Engineer: What surface does this nanobody cover on its target, a Kazal-like domain-containing protein from Enterococcus faecium?

Analyst: It spans tyrosine-rich strands and neighbouring loops, with an exposed tryptophan and several positive charges. All structures and binding outcomes here are computed, not measured.

Engineer: The target sequence is: MFSNRECFWGRYQIPINQFNQKHCWPPTYIRCDCSELAKHQYCRKNGHYYDTYIWQCSNCRNQYRLIKGTTNFEKIK

The starting nanobody, numbered sequentially along its chain, is: QVQLQESGGGLVQAGGSLRLSCVASGRVPEDFSVVWFRQAPGKERKFVAAIDPIRTLIAESVKGRFTISRDNAKNTVHLQMNSLKPEDTAVYYCHSDDDDTKEDYWGKGTQVTVSS

Predicted complex (target, then binder):
């Protein structure tokens, strides 16, 4: 199994699987438990963008974090 | 909403180079991203390259020949295509999405034709 969640680049545009993972990882979106998409979050600090490693759904506001060293996500708050 | 416009396509000999541009206008998100796709006649649309504020992605079939870059001041993304081959012939589309509005935006496409 590649990931515990459906993963995409763009809104449903490029499904990410074990065969194209190195071209498209990390995803811009993952499937949220509410069936909408959670978007990869960045923060801007001192003119620079930083990866937060958090995906957040704009519909239900659930948050997910990429588990280090894996392609799996854990739900947080 | 966002409008996307591609430019820079044309006819080029094999081995040549082209530089495509995707200009975003309208209500452009600060963290906007662009995905380049291409579609040859009778074929499915295929991923080529993508960029967002922190990363770039390049399809394996064009890695080492194509590069992608972002000009934040102009809301423009460029696709530099070097060492072009006839198999790169396609209409190239840029795509973006906006999670706030749940919408996908597509440009009208720019034709790239690589002659042997």
């Amino acid at each position: 199994m590649f990931s515990n969640r459906e993963c995409f680049w763009g809104r449903y545009q490029i499904p990410i699987n074990q065969f194209n993972q190195k071209h498209c990882w990390p995803p811009t979106y993952i499937r949220c438990d509410c069936s909408e998409l959670a978007k990869h979050q960045y923060c801007r600090k001192n003119g620079h963008y930083y990866d937060t490693y958090i995906w957040q759904c704009s519909n239900c506001r659930n948050q997910y974090r990429l588990i280090k060293g894996t392609t799996n996500f854990e739900k947080i708050k | 909403q966002v409008q996307l416009q591609e430019s820079g396509g044309g006819l080029v000999q094999a081995g040549g180079s082209l530089r495509l541009s995707c200009v975003a206008s309208g209500r452009v998100p600060e963290d906007f991203s662009v995905v380049w796709f291409r579609q040859a006649p009778g074929k499915e649309r295929k991923f080529v390259a993508a960029i967002d504020p922190i990363r770039t992605l390049i399809a394996e079939s064009v890695k080492g020949r194509f590069t992608i870059s972002r000009d934040n001041a102009k809301n423009t993304v460029h696709l530099q295509m070097n060492s072009l081959k006839p198999e790169d012939t396609a209409v190239y589309y840029c795509h973006s999405d906006d999670d706030d509005t749940k919408e996908d935006y597509w440009g009208k496409g720019t034709q790239v034709t690589v002659s042997s």

Each round edits the parent sequence, the best nanobody so far. How do P53F and R55Q in CDR2 fare with D99Y in CDR3?

Analyst: P53 lies against target Y42 and Y49, R55 hydrogen-bonds to target H40 and Y42, and D99 forms a salt bridge with target R11. The result is a predicted loss, with no reliable pose. Removing charged partners may contribute.

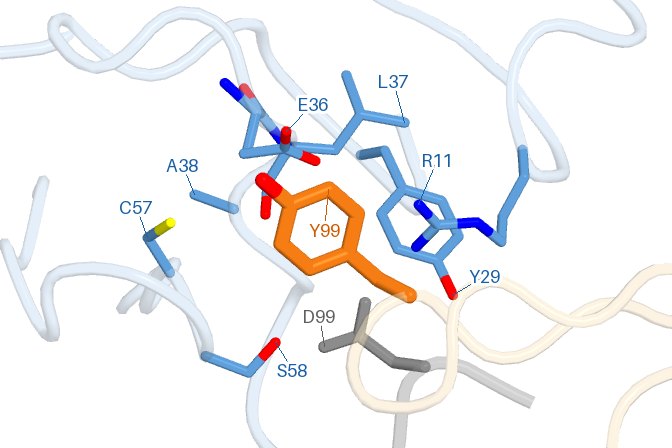
D99Y overlaid on the parent's pose near target R11, Y29 and S58, with the old side chain gray, the new orange and target residues blue. Each close-up shows one of several predicted models, with close polar atoms joined by dashes; the discussion ignores those that don't recur across predictions.

Engineer: What about P53D with L57A?

Analyst: P53 meets the target's tyrosines, and L57, also in CDR2, touches target W9 and C24. The predicted loss is large, leaving placement uncertain. Both edits plausibly sacrifice nonpolar contact.

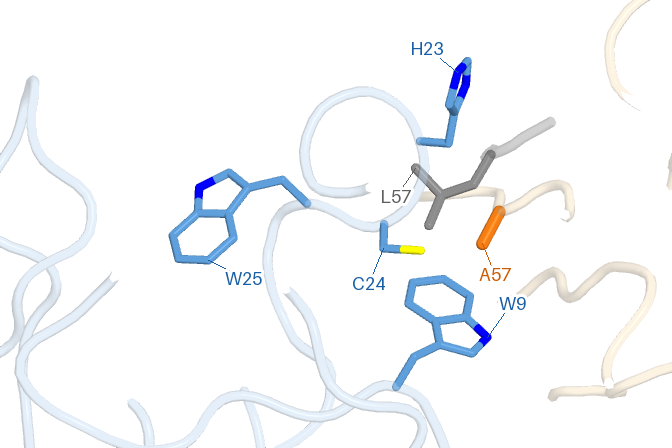
L57A beside target W9 and C24.

Engineer: And I54R with L57F?

Analyst: I54 rests on target Y42, Y49 and D51, while L57 covers target W9. This variant is far less likely to bind, by the model. No dependable pose emerges, though both replacements are bulkier and might crowd the interface.

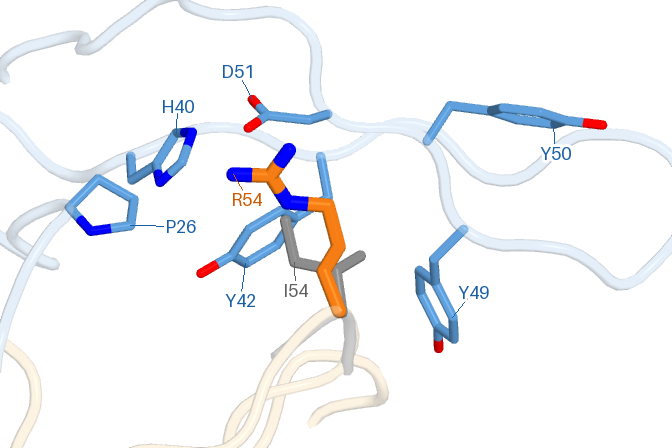
I54R overlaid on the parent's pose near target Y42, Y49 and D51.

Engineer: Suppose CDR1 takes E30S and S33N, alongside P53R?

Analyst: E30 pairs with target R44 and touches Y49, S33 has no consistent partner, and P53 sits by the tyrosines. A predicted loss follows. Without a trustworthy pose, the cause stays open.

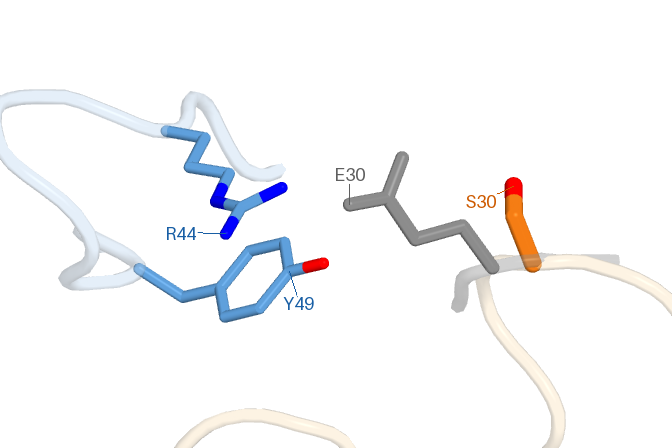
E30S beside target R44 and Y49.

Engineer: How about E30Y and V35M, both in CDR1?

Analyst: E30 holds that salt bridge, and V35 touches only target W9. This is a predicted gain and becomes the parent sequence. Y30 lies against target R44 and Y49, keeping a backbone hydrogen bond to Y49, while M35 reaches target W9, Q13 and I14. Broader packing probably outweighs the lost charge pair, though neither edit is isolated.

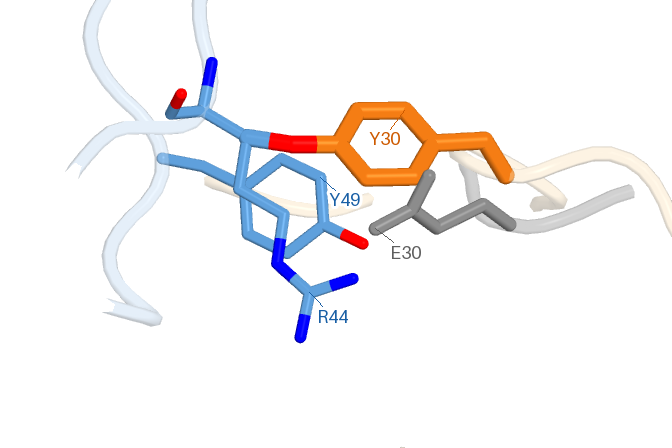
E30Y beside target R44 and Y49.

Engineer: Then M35Y, R55L and D98Y?

Analyst: M35 fills that patch, R55 contacts target W9, P26, H40 and Y42, and D98 in CDR3 only grazes target R11. The model gives a large predicted loss and no settled pose. Leucine cannot make arginine's side-chain hydrogen bonds, and either tyrosine might be too bulky.

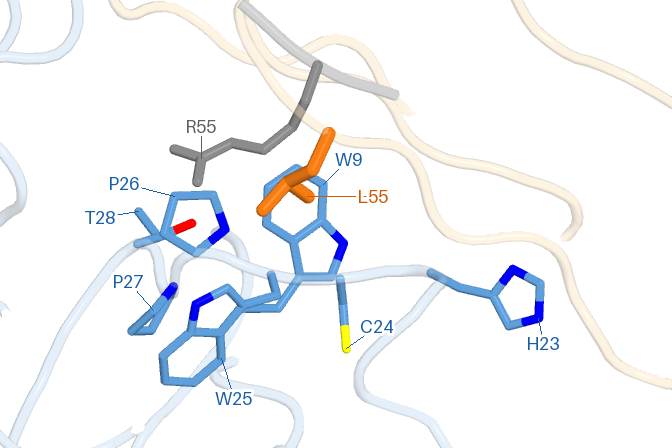
R55L beside target W9 and P26.

Engineer: What do D31V and D52F do?

Analyst: D31 in CDR1 pairs with target K39; D52 in CDR2 touches target W9 and hydrogen-bonds to Y42. Binding becomes much less likely, by the model. The pose is unresolved, but neither replacement can supply those polar interactions.

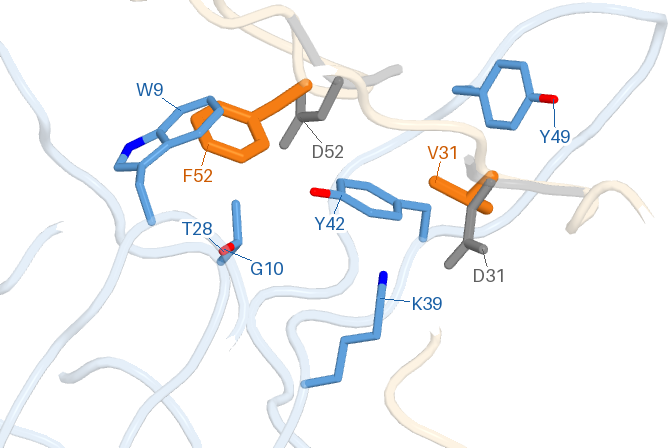
D52F and D31V overlaid on the parent's pose near target W9, K39 and Y42.

Engineer: And D52L with D99E and K102N?

Analyst: D52 bonds to target Y42, while CDR3's D99 and K102 both engage target R11 and S58. Together they bring a large predicted loss, without a credible pose. Glutamate keeps the charge at 99, so reach or the other edits may matter.

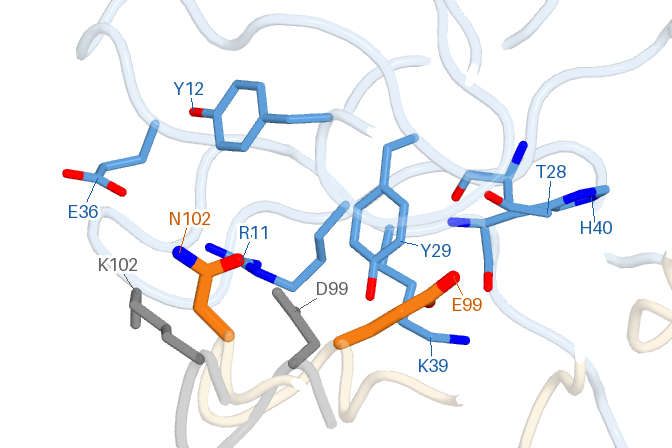
D99E and K102N overlaid on the parent's pose near target R11, Y29 and K39.

Engineer: What of A50L, I54L and D98N?

Analyst: A50 in CDR2 touches target W9, I54 meets the tyrosines, and D98 brushes target R11. The variant is far less likely to bind, by the model. Both leucines keep their partners, but binder M35 loses target Q13 and I14, and binder D52 loses W9. Binder F37 and W106 pick up target Y12. Extra bulk at 50 may shift the fit.

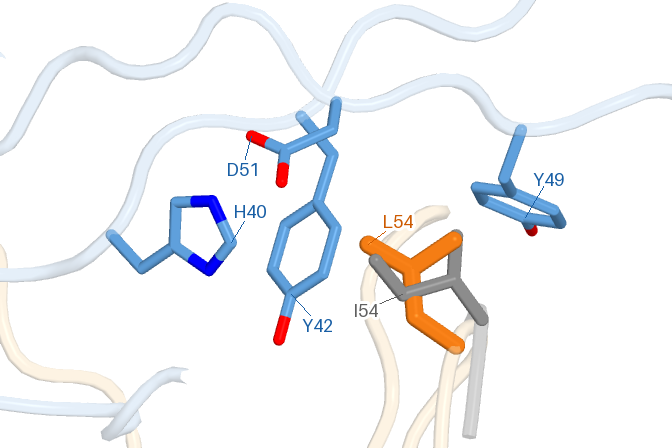
I54L beside target Y42, Y49 and D51.

Engineer: How do Y30P, P53A and I54T fare?

Analyst: All the old residues touch target Y49, with P53 and I54 also meeting Y42. The predicted loss is large, and no pose is convincing. Smaller side chains probably leave these rings poorly covered.

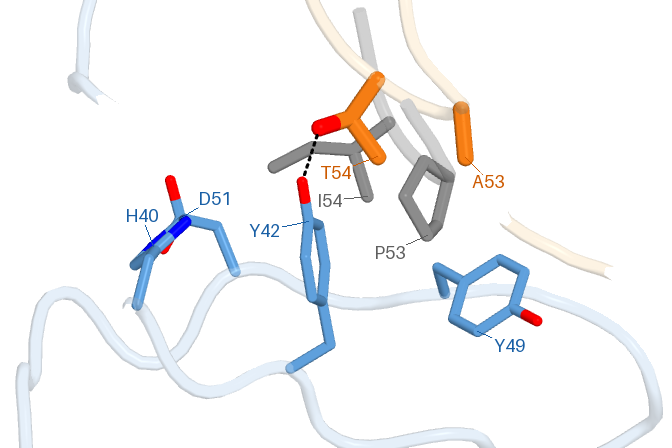
I54T and P53A beside target Y42 and Y49.

Engineer: Consider D52F, D97L and D99S.

Analyst: D52 bonds to target Y42, D97 in CDR3 to target Y29 and the R11 backbone, and D99 pairs with R11. They yield a large predicted loss with no clear placement. Stripping so much hydrogen-bonding capacity is a plausible cause.

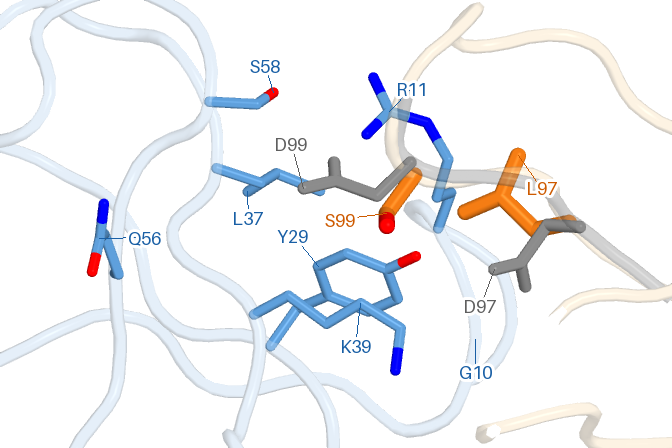
D99S and D97L overlaid on the parent's pose near target R11, Y29 and S58.

Engineer: What happens with Y30Q, P53L and R55Y?

Analyst: Y30 touches target R44 and Y49, P53 the tyrosines, and R55 target W9, P26, H40 and Y42. A large predicted gain makes this the parent sequence. Q30 merely skims R44, L53 keeps both tyrosines, and Y55 lies against target P26, Y42 and D51, hydrogen-bonding to D51. Binder I54 adds target Y50, while binder D31 leaves Y42. Better CDR2 packing seems likely, although the edits share the credit.

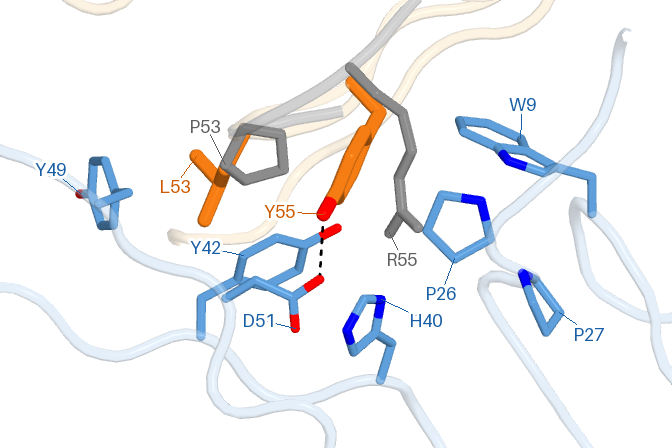
R55Y and P53L beside target P26, Y42, Y49 and D51.

Engineer: And L53M with I54L?

Analyst: Both old residues cover target Y42 and Y49, with I54 also meeting Y50 and D51. Predicted binding is essentially unchanged, so the parent sequence stays. The replacements keep those contacts, suggesting room for similar hydrophobic side chains.

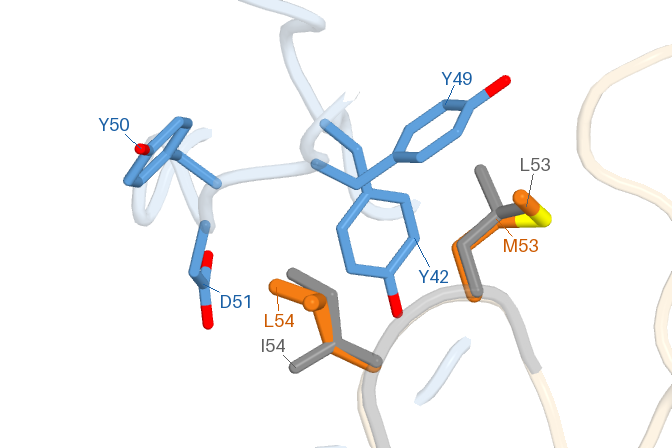
I54L and L53M beside target Y42, Y49, Y50 and D51.

Engineer: What about F32W with Y55R?

Analyst: F32 in CDR1 has no lasting target contact, whereas Y55 bonds to target D51. By the model, binding is far less likely. R55 returns to target W9, P26 and H40, giving up Y42 and D51. That suggests tyrosine fits better, although W32, still without a partner, could disturb its own loop.

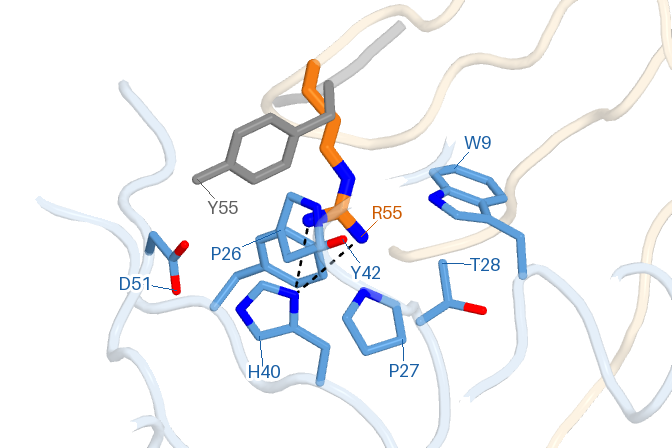
Y55R beside target W9, P26, H40, Y42 and D51.

Engineer: And I54L with D99S?

Analyst: I54 covers the tyrosines, and D99 contacts target R11, Y29, K39 and S58. The prediction stays about level, and the parent sequence is retained. L54 keeps its contacts, and S99 loses only R11 as a partner. New salt bridges, from binder D104 to target R11 and binder K102 to target E36, may compensate.

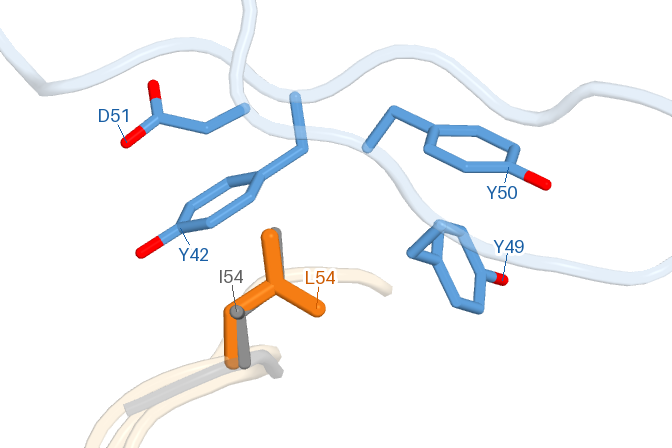
I54L beside target Y42, Y49, Y50 and D51.

Engineer: How do I54V, Y55R and D97S turn out?

Analyst: I54 and Y55 meet target Y42 and D51, while D97 bonds to target R11 and Y29. The outcome is a large predicted loss with no reliable pose. Y55R again accompanies a drop, but shortening the other side chains could also contribute.

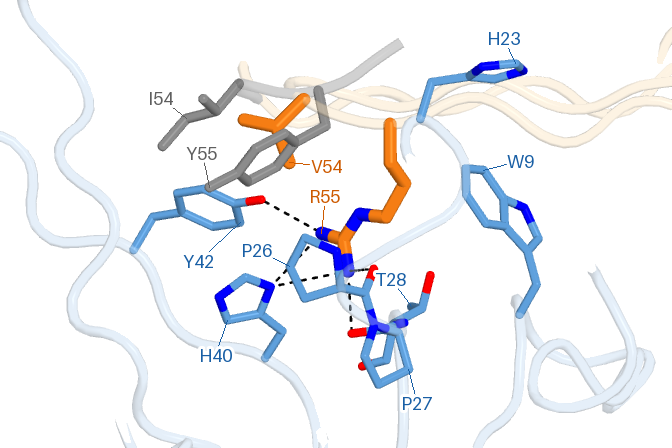
Y55R and I54V beside target P26, H40 and Y42.

Engineer: Which design comes out best?

Analyst: The one carrying E30Q, V35M, P53L and R55Y, which has a confidently modelled interface and a large predicted gain over the start: QVQLQESGGGLVQAGGSLRLSCVASGRVPQDFSVMWFRQAPGKERKFVAAIDLIYTLIAESVKGRFTISRDNAKNTVHLQMNSLKPEDTAVYYCHSDDDDTKEDYWGKGTQVTVSS

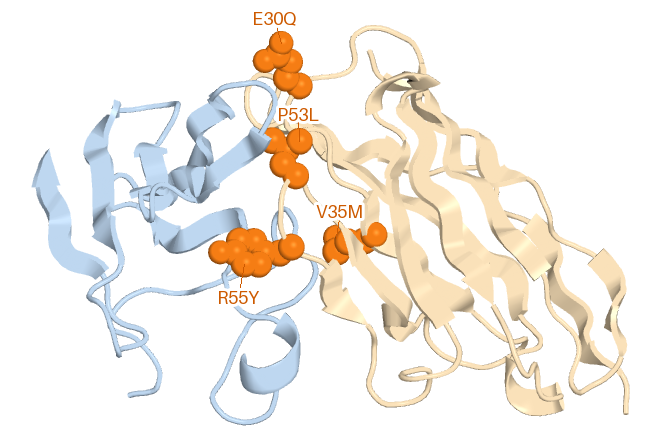
The final complex, with the target pale blue, the binder pale orange and side chains changed from the start as orange spheres.

Engineer: So what does this target want from a binder?

Analyst: The predictions favor medium hydrophobic side chains at binder 53 and 54 over target Y42 and Y49, and tyrosine at 55 reaching target D51. Around target W9, they favor methionine at 35, a small residue at 50 and leucine at 57. Binder D31, D52 and D97 supply polar contacts to target K39, Y42, and R11 and Y29, respectively. Salt bridges from binder 30 and 99 appear dispensable.

They disfavor charge at 53 or 54, a return to arginine at 55, and greasy replacements for those three aspartates. Since every round combines edits, these preferences remain inferences.